Q: The target is the anti-sigma factor antagonist from Cyanophyceae: MSTQILKIYQPATHLLSAADSDDLKGWVHASLQQGVHTLLLDLRNVLFMDSRGLALLLVAHKQAKKMGATLALCGVQEQVLMVLKLSNLHQLFPMYSSPEDYQTSVAS

The starting nanobody, numbered sequentially, is: QVQLVESGGGSVQPGESLRLSCQASGRLSSINLVAWYRQAPGKQRELVARIMNDGSTKYGDSAWGRFTISRDNTRNTVYLQMTSLNVEDTAVYYCNGIRVDPGNPLRPTEYWGRGTQVTVSS

Predicted complex (target, then binder):
Amino acid sequence: MSTQILKIYQPATHLLSAADSDDLKGWVHASLQQGVHTLLLDLRNVLFMDSRGLALLLVAHKQAKKMGATLALCGVQEQVLMVLKLSNLHQLFPMYSSPEDYQTSVAS
Amino acid sequence: QVQLVESGGGSVQPGESLRLSCQASGRLSSINLVAWYRQAPGKQRELVARIMNDGSTKYGDSAWGRFTISRDNTRNTVYLQMTSLNVEDTAVYYCNGIRVDPGNPLRPTEYWGRGTQVTVSS
Repeated sequence: MSTQILKIYQPATHLLSAADSDDLKGWVHASLQQGVHTLLLDLRNVLFMDSRGLALLLVAHKQAKKMGATLALCGVQEQVLMVLKLSNLHQLFPMYSSPEDYQTSVAS
Repeated sequence: QVQLVESGGGSVQPGESLRLSCQASGRLSSINLVAWYRQAPGKQRELVARIMNDGSTKYGDSAWGRFTISRDNTRNTVYLQMTSLNVEDTAVYYCNGIRVDPGNPLRPTEYWGRGTQVTVSS
């Protein structure tokens, strides 16, 4: 059974948008400096996302990929999922129902 | 366009109550979520309470069962009833709203009021 380095961030905001840029980018940067394999973004509190929030996810995805890591999502709510699907970007992010679901899936 | 205007702030002594009002210039029923945040000097803004269109509520840790959020669509107003106030409740209180138009669900709009000061001191 392999052990994976995982970092989890849970935004407290109800709307993921440009205002979250510094916090999200800071978390991504700090996590990548620690050599993580997976960045798990737990969106359980995020009820809405606009196009600028989507752009932040794309930037975070590219930064993780550059460092050989994966940005995954969990807790994705109805409107956020709709935004990802209509933008044809839902396949870009591995998705899990919860952090526990992620940890179970990679332990096998 | 929606404007949110807070009122009801002021100076009170510990143990007293205040009711804050957030009045929407447009139809409150069109705003999916209304929240109260607060920010004390030198501290990060924190959620106090939120209320959804369907009446469901959530409270931040700072509310401690002392605060109640409610919604009156006929008056276009959201209230925050604060009881048992203490000095740690001193802050600027901000009203926040999030609206999602049915015709433009990919572009939520966020509104902030200018804030109302609450000061608790003896």

A: Every structure and binding outcome here is computed; none is measured.

Q: What does E to N at binder position 110, in CDR3, do?

A: Computed binding goes down. Either side chain meets target L15, but elsewhere binder L47 leaves target H14 and binder K58 loses its hydrogen bond to target N45, while binder Y37 gains target T13. The starting design remains the template, the best so far.

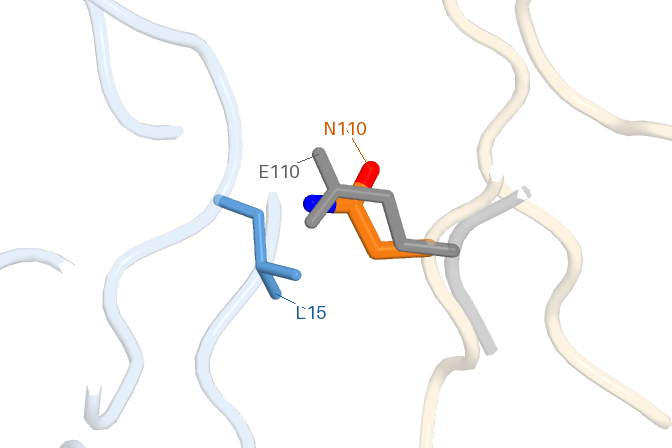
E to N at position 110 beside target L15, with the old side chain gray, the new orange and target residues blue. In every panel, a dashed line is a polar contact in that particular model; a bond that most other predictions lack is treated as absent in the text.

Q: How about P to Q at position 105 with L to I at 106, both in CDR3?

A: Predicted binding is about the same, so the template stays. Glutamine keeps proline's backbone hydrogen bond to target Q79 and its contact with M82. Isoleucine retains target V83 but loses L86.

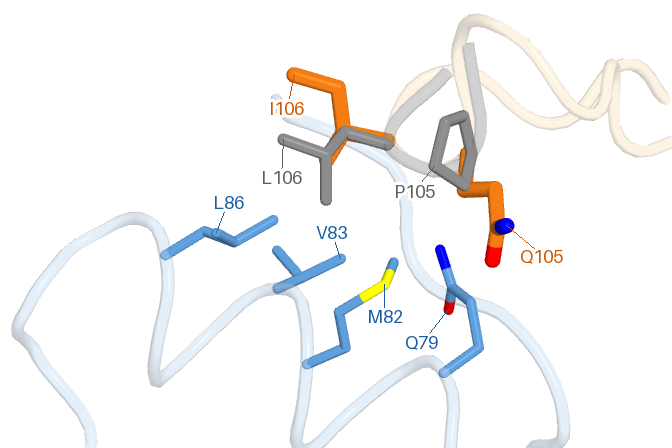
P to Q at 105 and L to I at 106, with target Q79, M82, V83 and L86.

Q: And L to I at position 33, I to Y at 98 and P to S at 105?

A: This candidate is far less likely to bind, by the model, and has no reliable placement. In the template, L33 in CDR1 and I98 in CDR3 both touch target H14, and I98 also meets target L15 and F48. Tyrosine may crowd that patch, but no replacement is isolated.

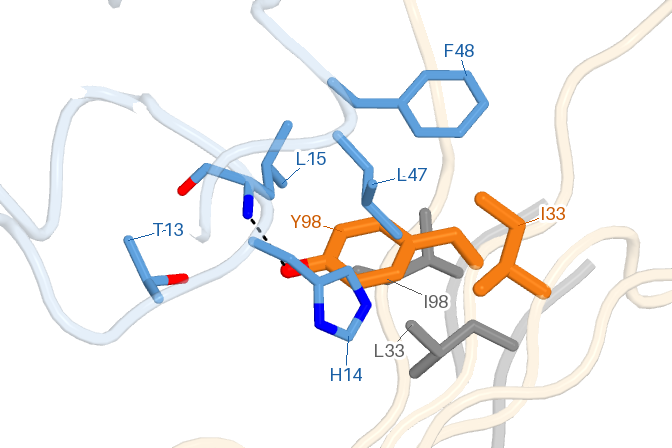
L to I at 33 and I to Y at 98, near target H14, L15 and F48.

Q: What about L to N at position 106?

A: Computed binding hardly changes. Leucine rests against target V83 and L86, whereas polar asparagine only grazes V83 and its surroundings, suggesting that leucine contributes little here.

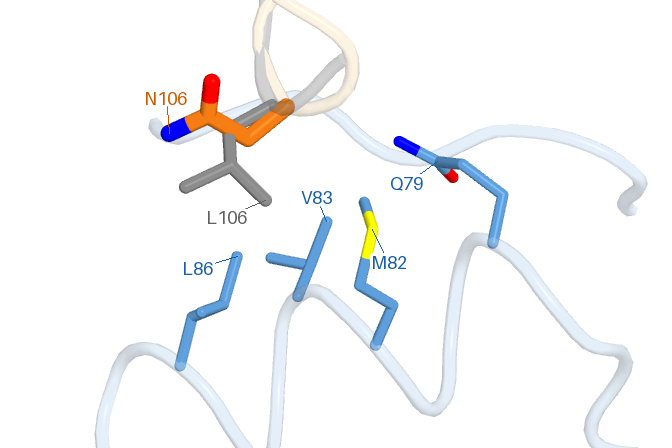
L to N at 106, with target Q79, M82, V83 and L86.

Q: What follows from M to Q at position 52, in CDR2?

A: The candidate is expected to be a stronger binder and becomes the template. Glutamine only brushes target L47, where methionine packs, but its neighbors gain: binder N32 meets target F48, binder L33 reaches target L47, and binder R50 hydrogen-bonds to target H14. The benefit may therefore be indirect.

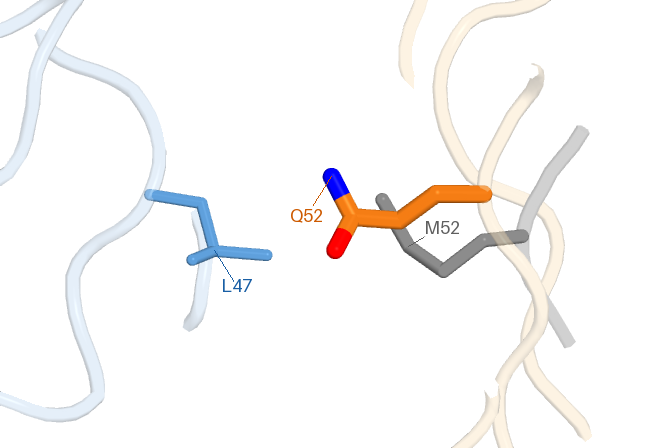
M to Q at 52, beside target L47.

Q: On that template, what does L to I at position 106 do?

A: The calculation has no real preference, so leucine stays. These equally sized hydrophobic side chains both contact target V83.

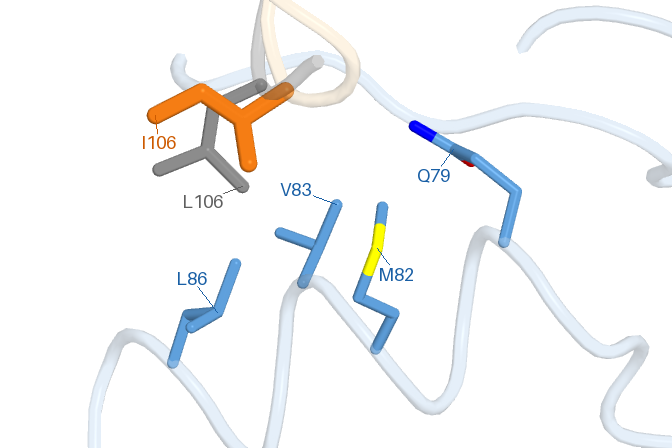
L to I at 106, near target V83 and L86.

Q: Suppose L to K at position 33 joins P to L at 105 and L to I at 106?

A: That is strongly disfavored by the calculation, which finds no dependable pose. The template's L33 sits against target H14, L47 and F48. A charge may suit that largely nonpolar patch poorly, though the CDR3 replacements could also contribute.

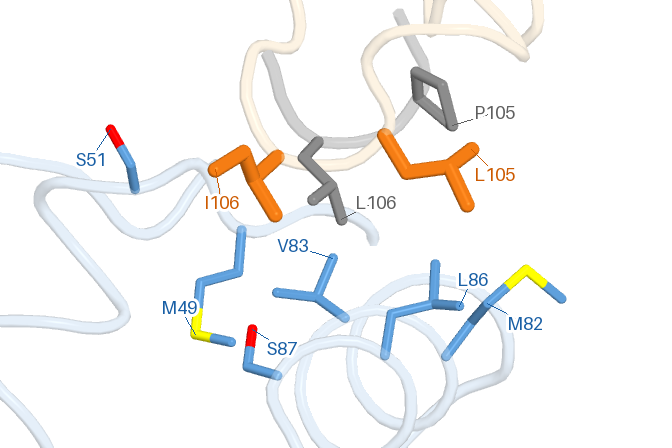
P to L at 105 and L to I at 106, near target M82, V83 and L86.

Q: What of L to I at position 33, I to V at 98 and V to I at 100?

A: Computed binding drops sharply, leaving the pose uncertain. All three template residues touch target F48. The replacements stay hydrophobic, so shape probably matters, but their effects cannot be separated here.

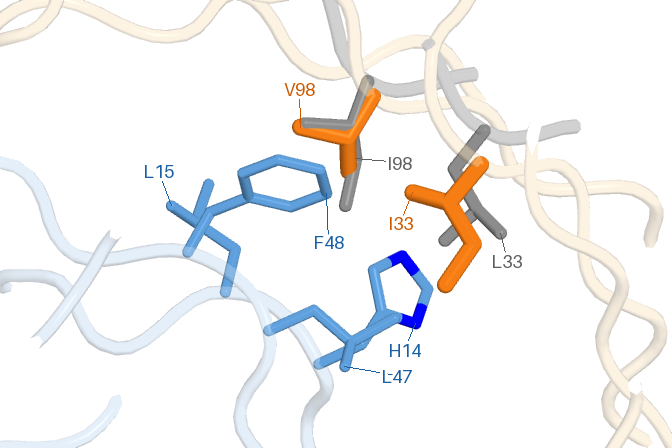
L to I at 33 and I to V at 98, with target H14, L15, L47 and F48.

Q: And R to N at position 50, in CDR2?

A: A much weaker binder is expected. Asparagine still hydrogen-bonds to target H14 but loses arginine's packing against target H14 and L47. The long side chain seems to matter beyond its polar tip.

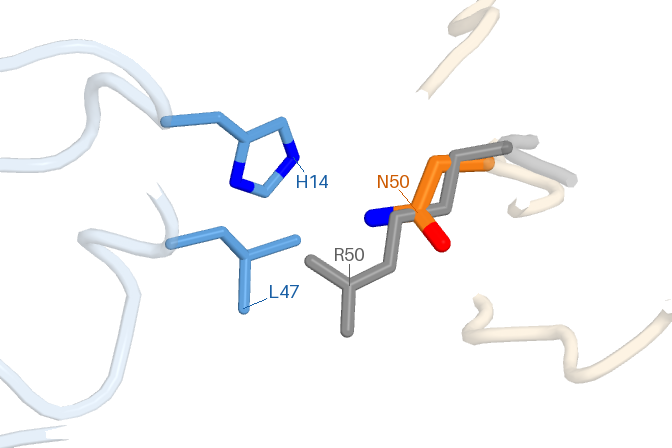
R to N at 50, with target H14 and L47.

Q: How do P to I at position 105 and L to F at 106 fare?

A: The pair is favored by the calculation and enters the template. Isoleucine keeps the backbone bond to target Q79 and contact with M82, adding V83 and L86. Phenylalanine keeps target V83, reaches L86 and forms a backbone-to-backbone hydrogen bond with S51. Together they plausibly cover the target's hydrophobic helix face more fully.

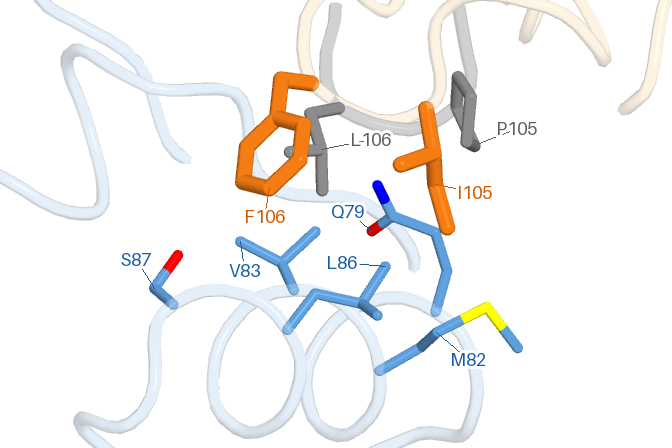
P to I at 105 and L to F at 106, with target Q79, M82, V83 and L86.

Q: What does S to D at position 30, in CDR1, do?

A: Predicted binding holds level, and serine stays. Neither residue has a lasting contact with the target, which may explain why the charge is tolerated.

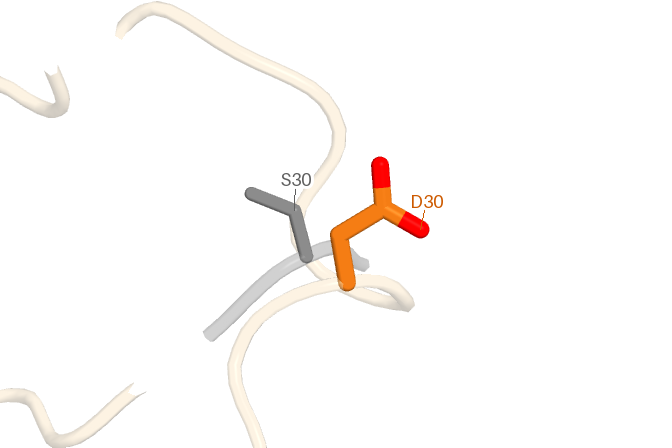
S to D at 30, with no target residue close enough to draw.

Q: What about F to L at position 106?

A: This is computed to be unfavorable. Leucine keeps the backbone bond to target S51 and contact with V83, but loses L86. With binder I105 present, the aromatic ring's reach appears useful.

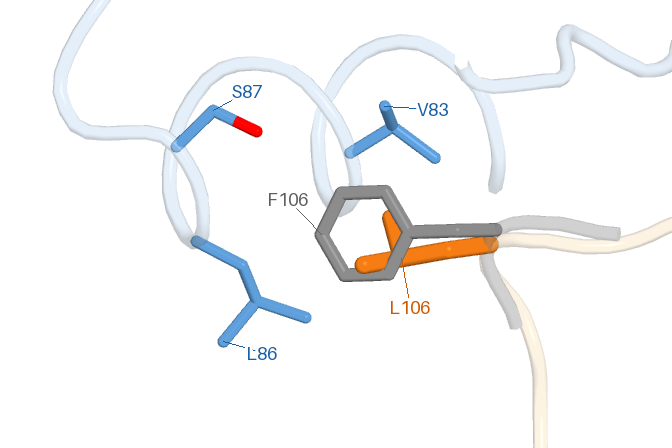
F to L at 106, with target V83, L86 and S87.

Q: And L to K at position 33 with E to W at 110?

A: By the model, binding becomes far less likely, with no trustworthy pose. Lysine again replaces the leucine against target H14, L47 and F48, while bulky tryptophan replaces a glutamate that only skims target L15. Either could be responsible.

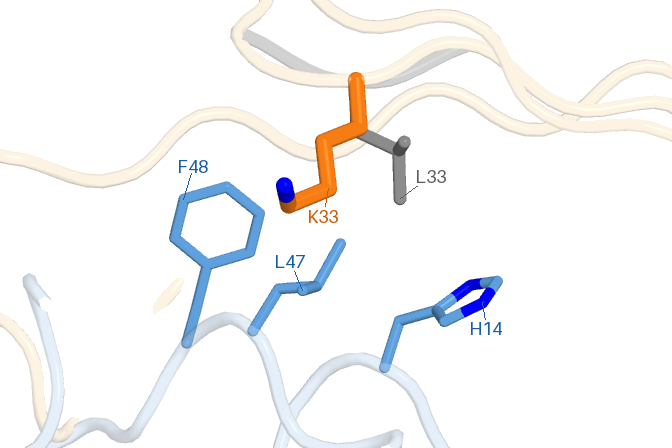
L to K at 33, laid onto the earlier design's pose, with target H14, L47 and F48.

Q: What happens with V to S at position 100 and F to V at 106?

A: Computed binding goes down. Serine still touches target F48, and V106 of the binder keeps target S51 and V83 but loses L86. That loss echoes leucine at 106, although a polar serine beside the target's aromatic ring may also cost something.

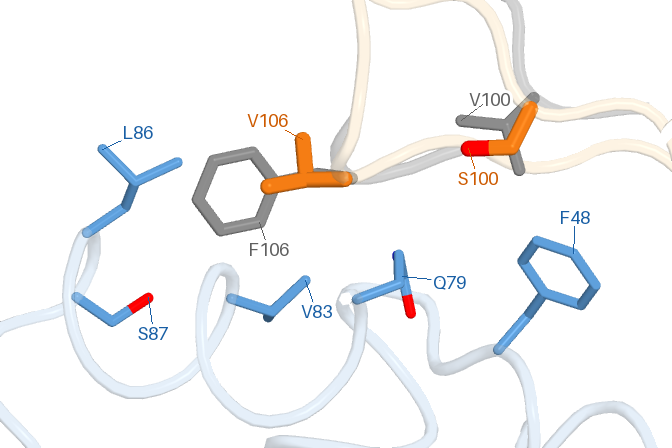
V to S at 100 and F to V at 106, near target F48, V83 and L86.

Q: How about L to R at position 33?

A: The candidate is expected to be a weaker binder. Arginine keeps leucine's contacts and adds a hydrogen bond to target H14, but binder R50 loses its own bond there, and binder F106 leaves target L86. The two arginines may compete for the histidine.

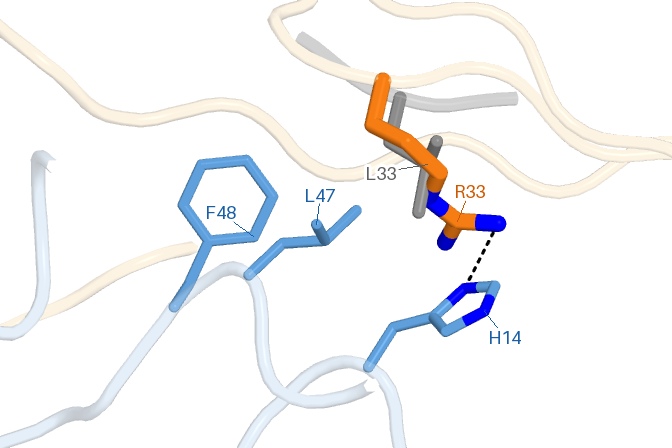
L to R at 33, with target H14, L47 and F48.

Q: And I to V at position 98 alone?

A: Computed binding falls steeply. Valine, one carbon smaller, keeps target F48 but loses H14. Binder L47 and R50 also lose that histidine, though binder Y37 gains it. Isoleucine may hold this whole cluster in place.

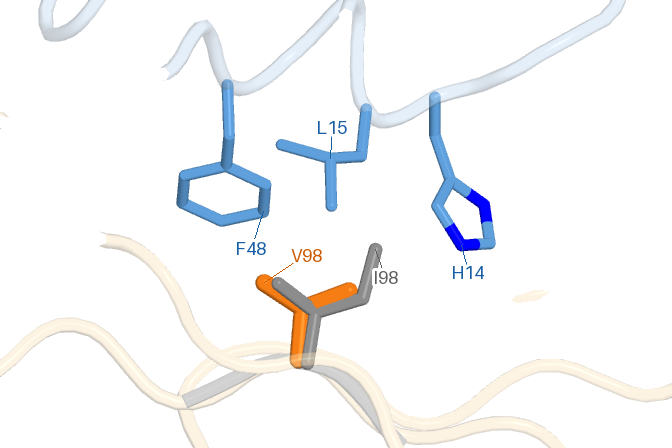
I to V at 98, with target H14, L15 and F48.

Q: What about R to Y at position 107, P to A at 108 and T to S at 109, in CDR3?

A: The combination is computed to be favorable and becomes the template. Tyrosine, like arginine, only grazes target D50, and neither residue at 109 makes steady contact. Alanine keeps target L15 but gives up proline's contacts with F48, M49 and D50, while binder F106 gains target S87. These contacts do not clearly explain the gain, and no single replacement can take the credit.

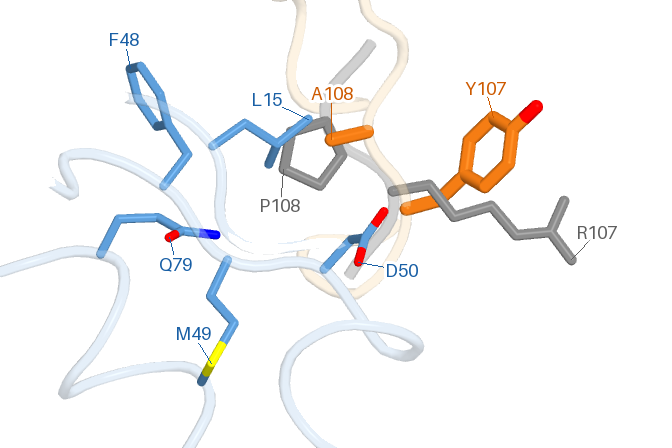
R to Y at 107 and P to A at 108, near target L15, F48, M49 and D50.

Q: Which design is best overall?

A: This latest template is expected to be a far stronger binder than the start, with a confidently predicted interface. It carries Q52, I105, F106, Y107, A108 and S109: QVQLVESGGGSVQPGESLRLSCQASGRLSSINLVAWYRQAPGKQRELVARIQNDGSTKYGDSAWGRFTISRDNTRNTVYLQMTSLNVEDTAVYYCNGIRVDPGNIFYASEYWGRGTQVTVSS

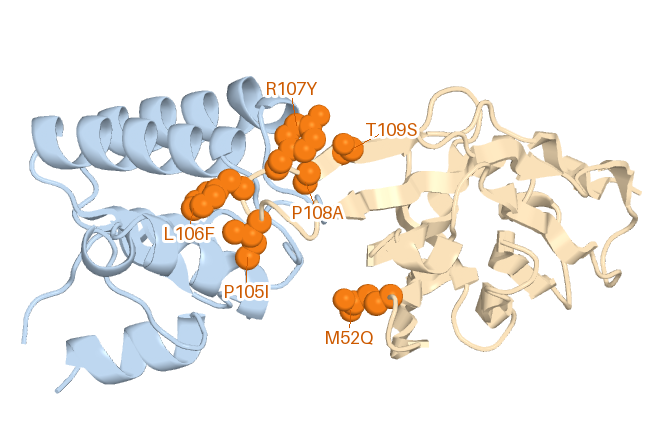
The final complex, with the target pale blue, the binder pale orange and side chains that differ from the start as orange spheres.

Q: What does this target want from a binder?

A: The predictions favor covering two patches. Around target H14, L15, L47 and F48, they favor closely fitting hydrophobic side chains, the binder's L33, I98 and V100, with a long R50 that both packs and hydrogen-bonds, and glutamine over methionine at 52. On the target helix bearing M82, V83 and L86, they favor the binder's hydrophobic I105 paired with aromatic F106, whose backbones bond to target Q79 and S51. Binder Y107, A108 and S109 are supported only as a group.

The predictions disfavor shortening binder R50, I98 or F106, placing a positive charge at 33, or using asparagine at 110. Near target H14, even a conservative replacement can be costly in the model.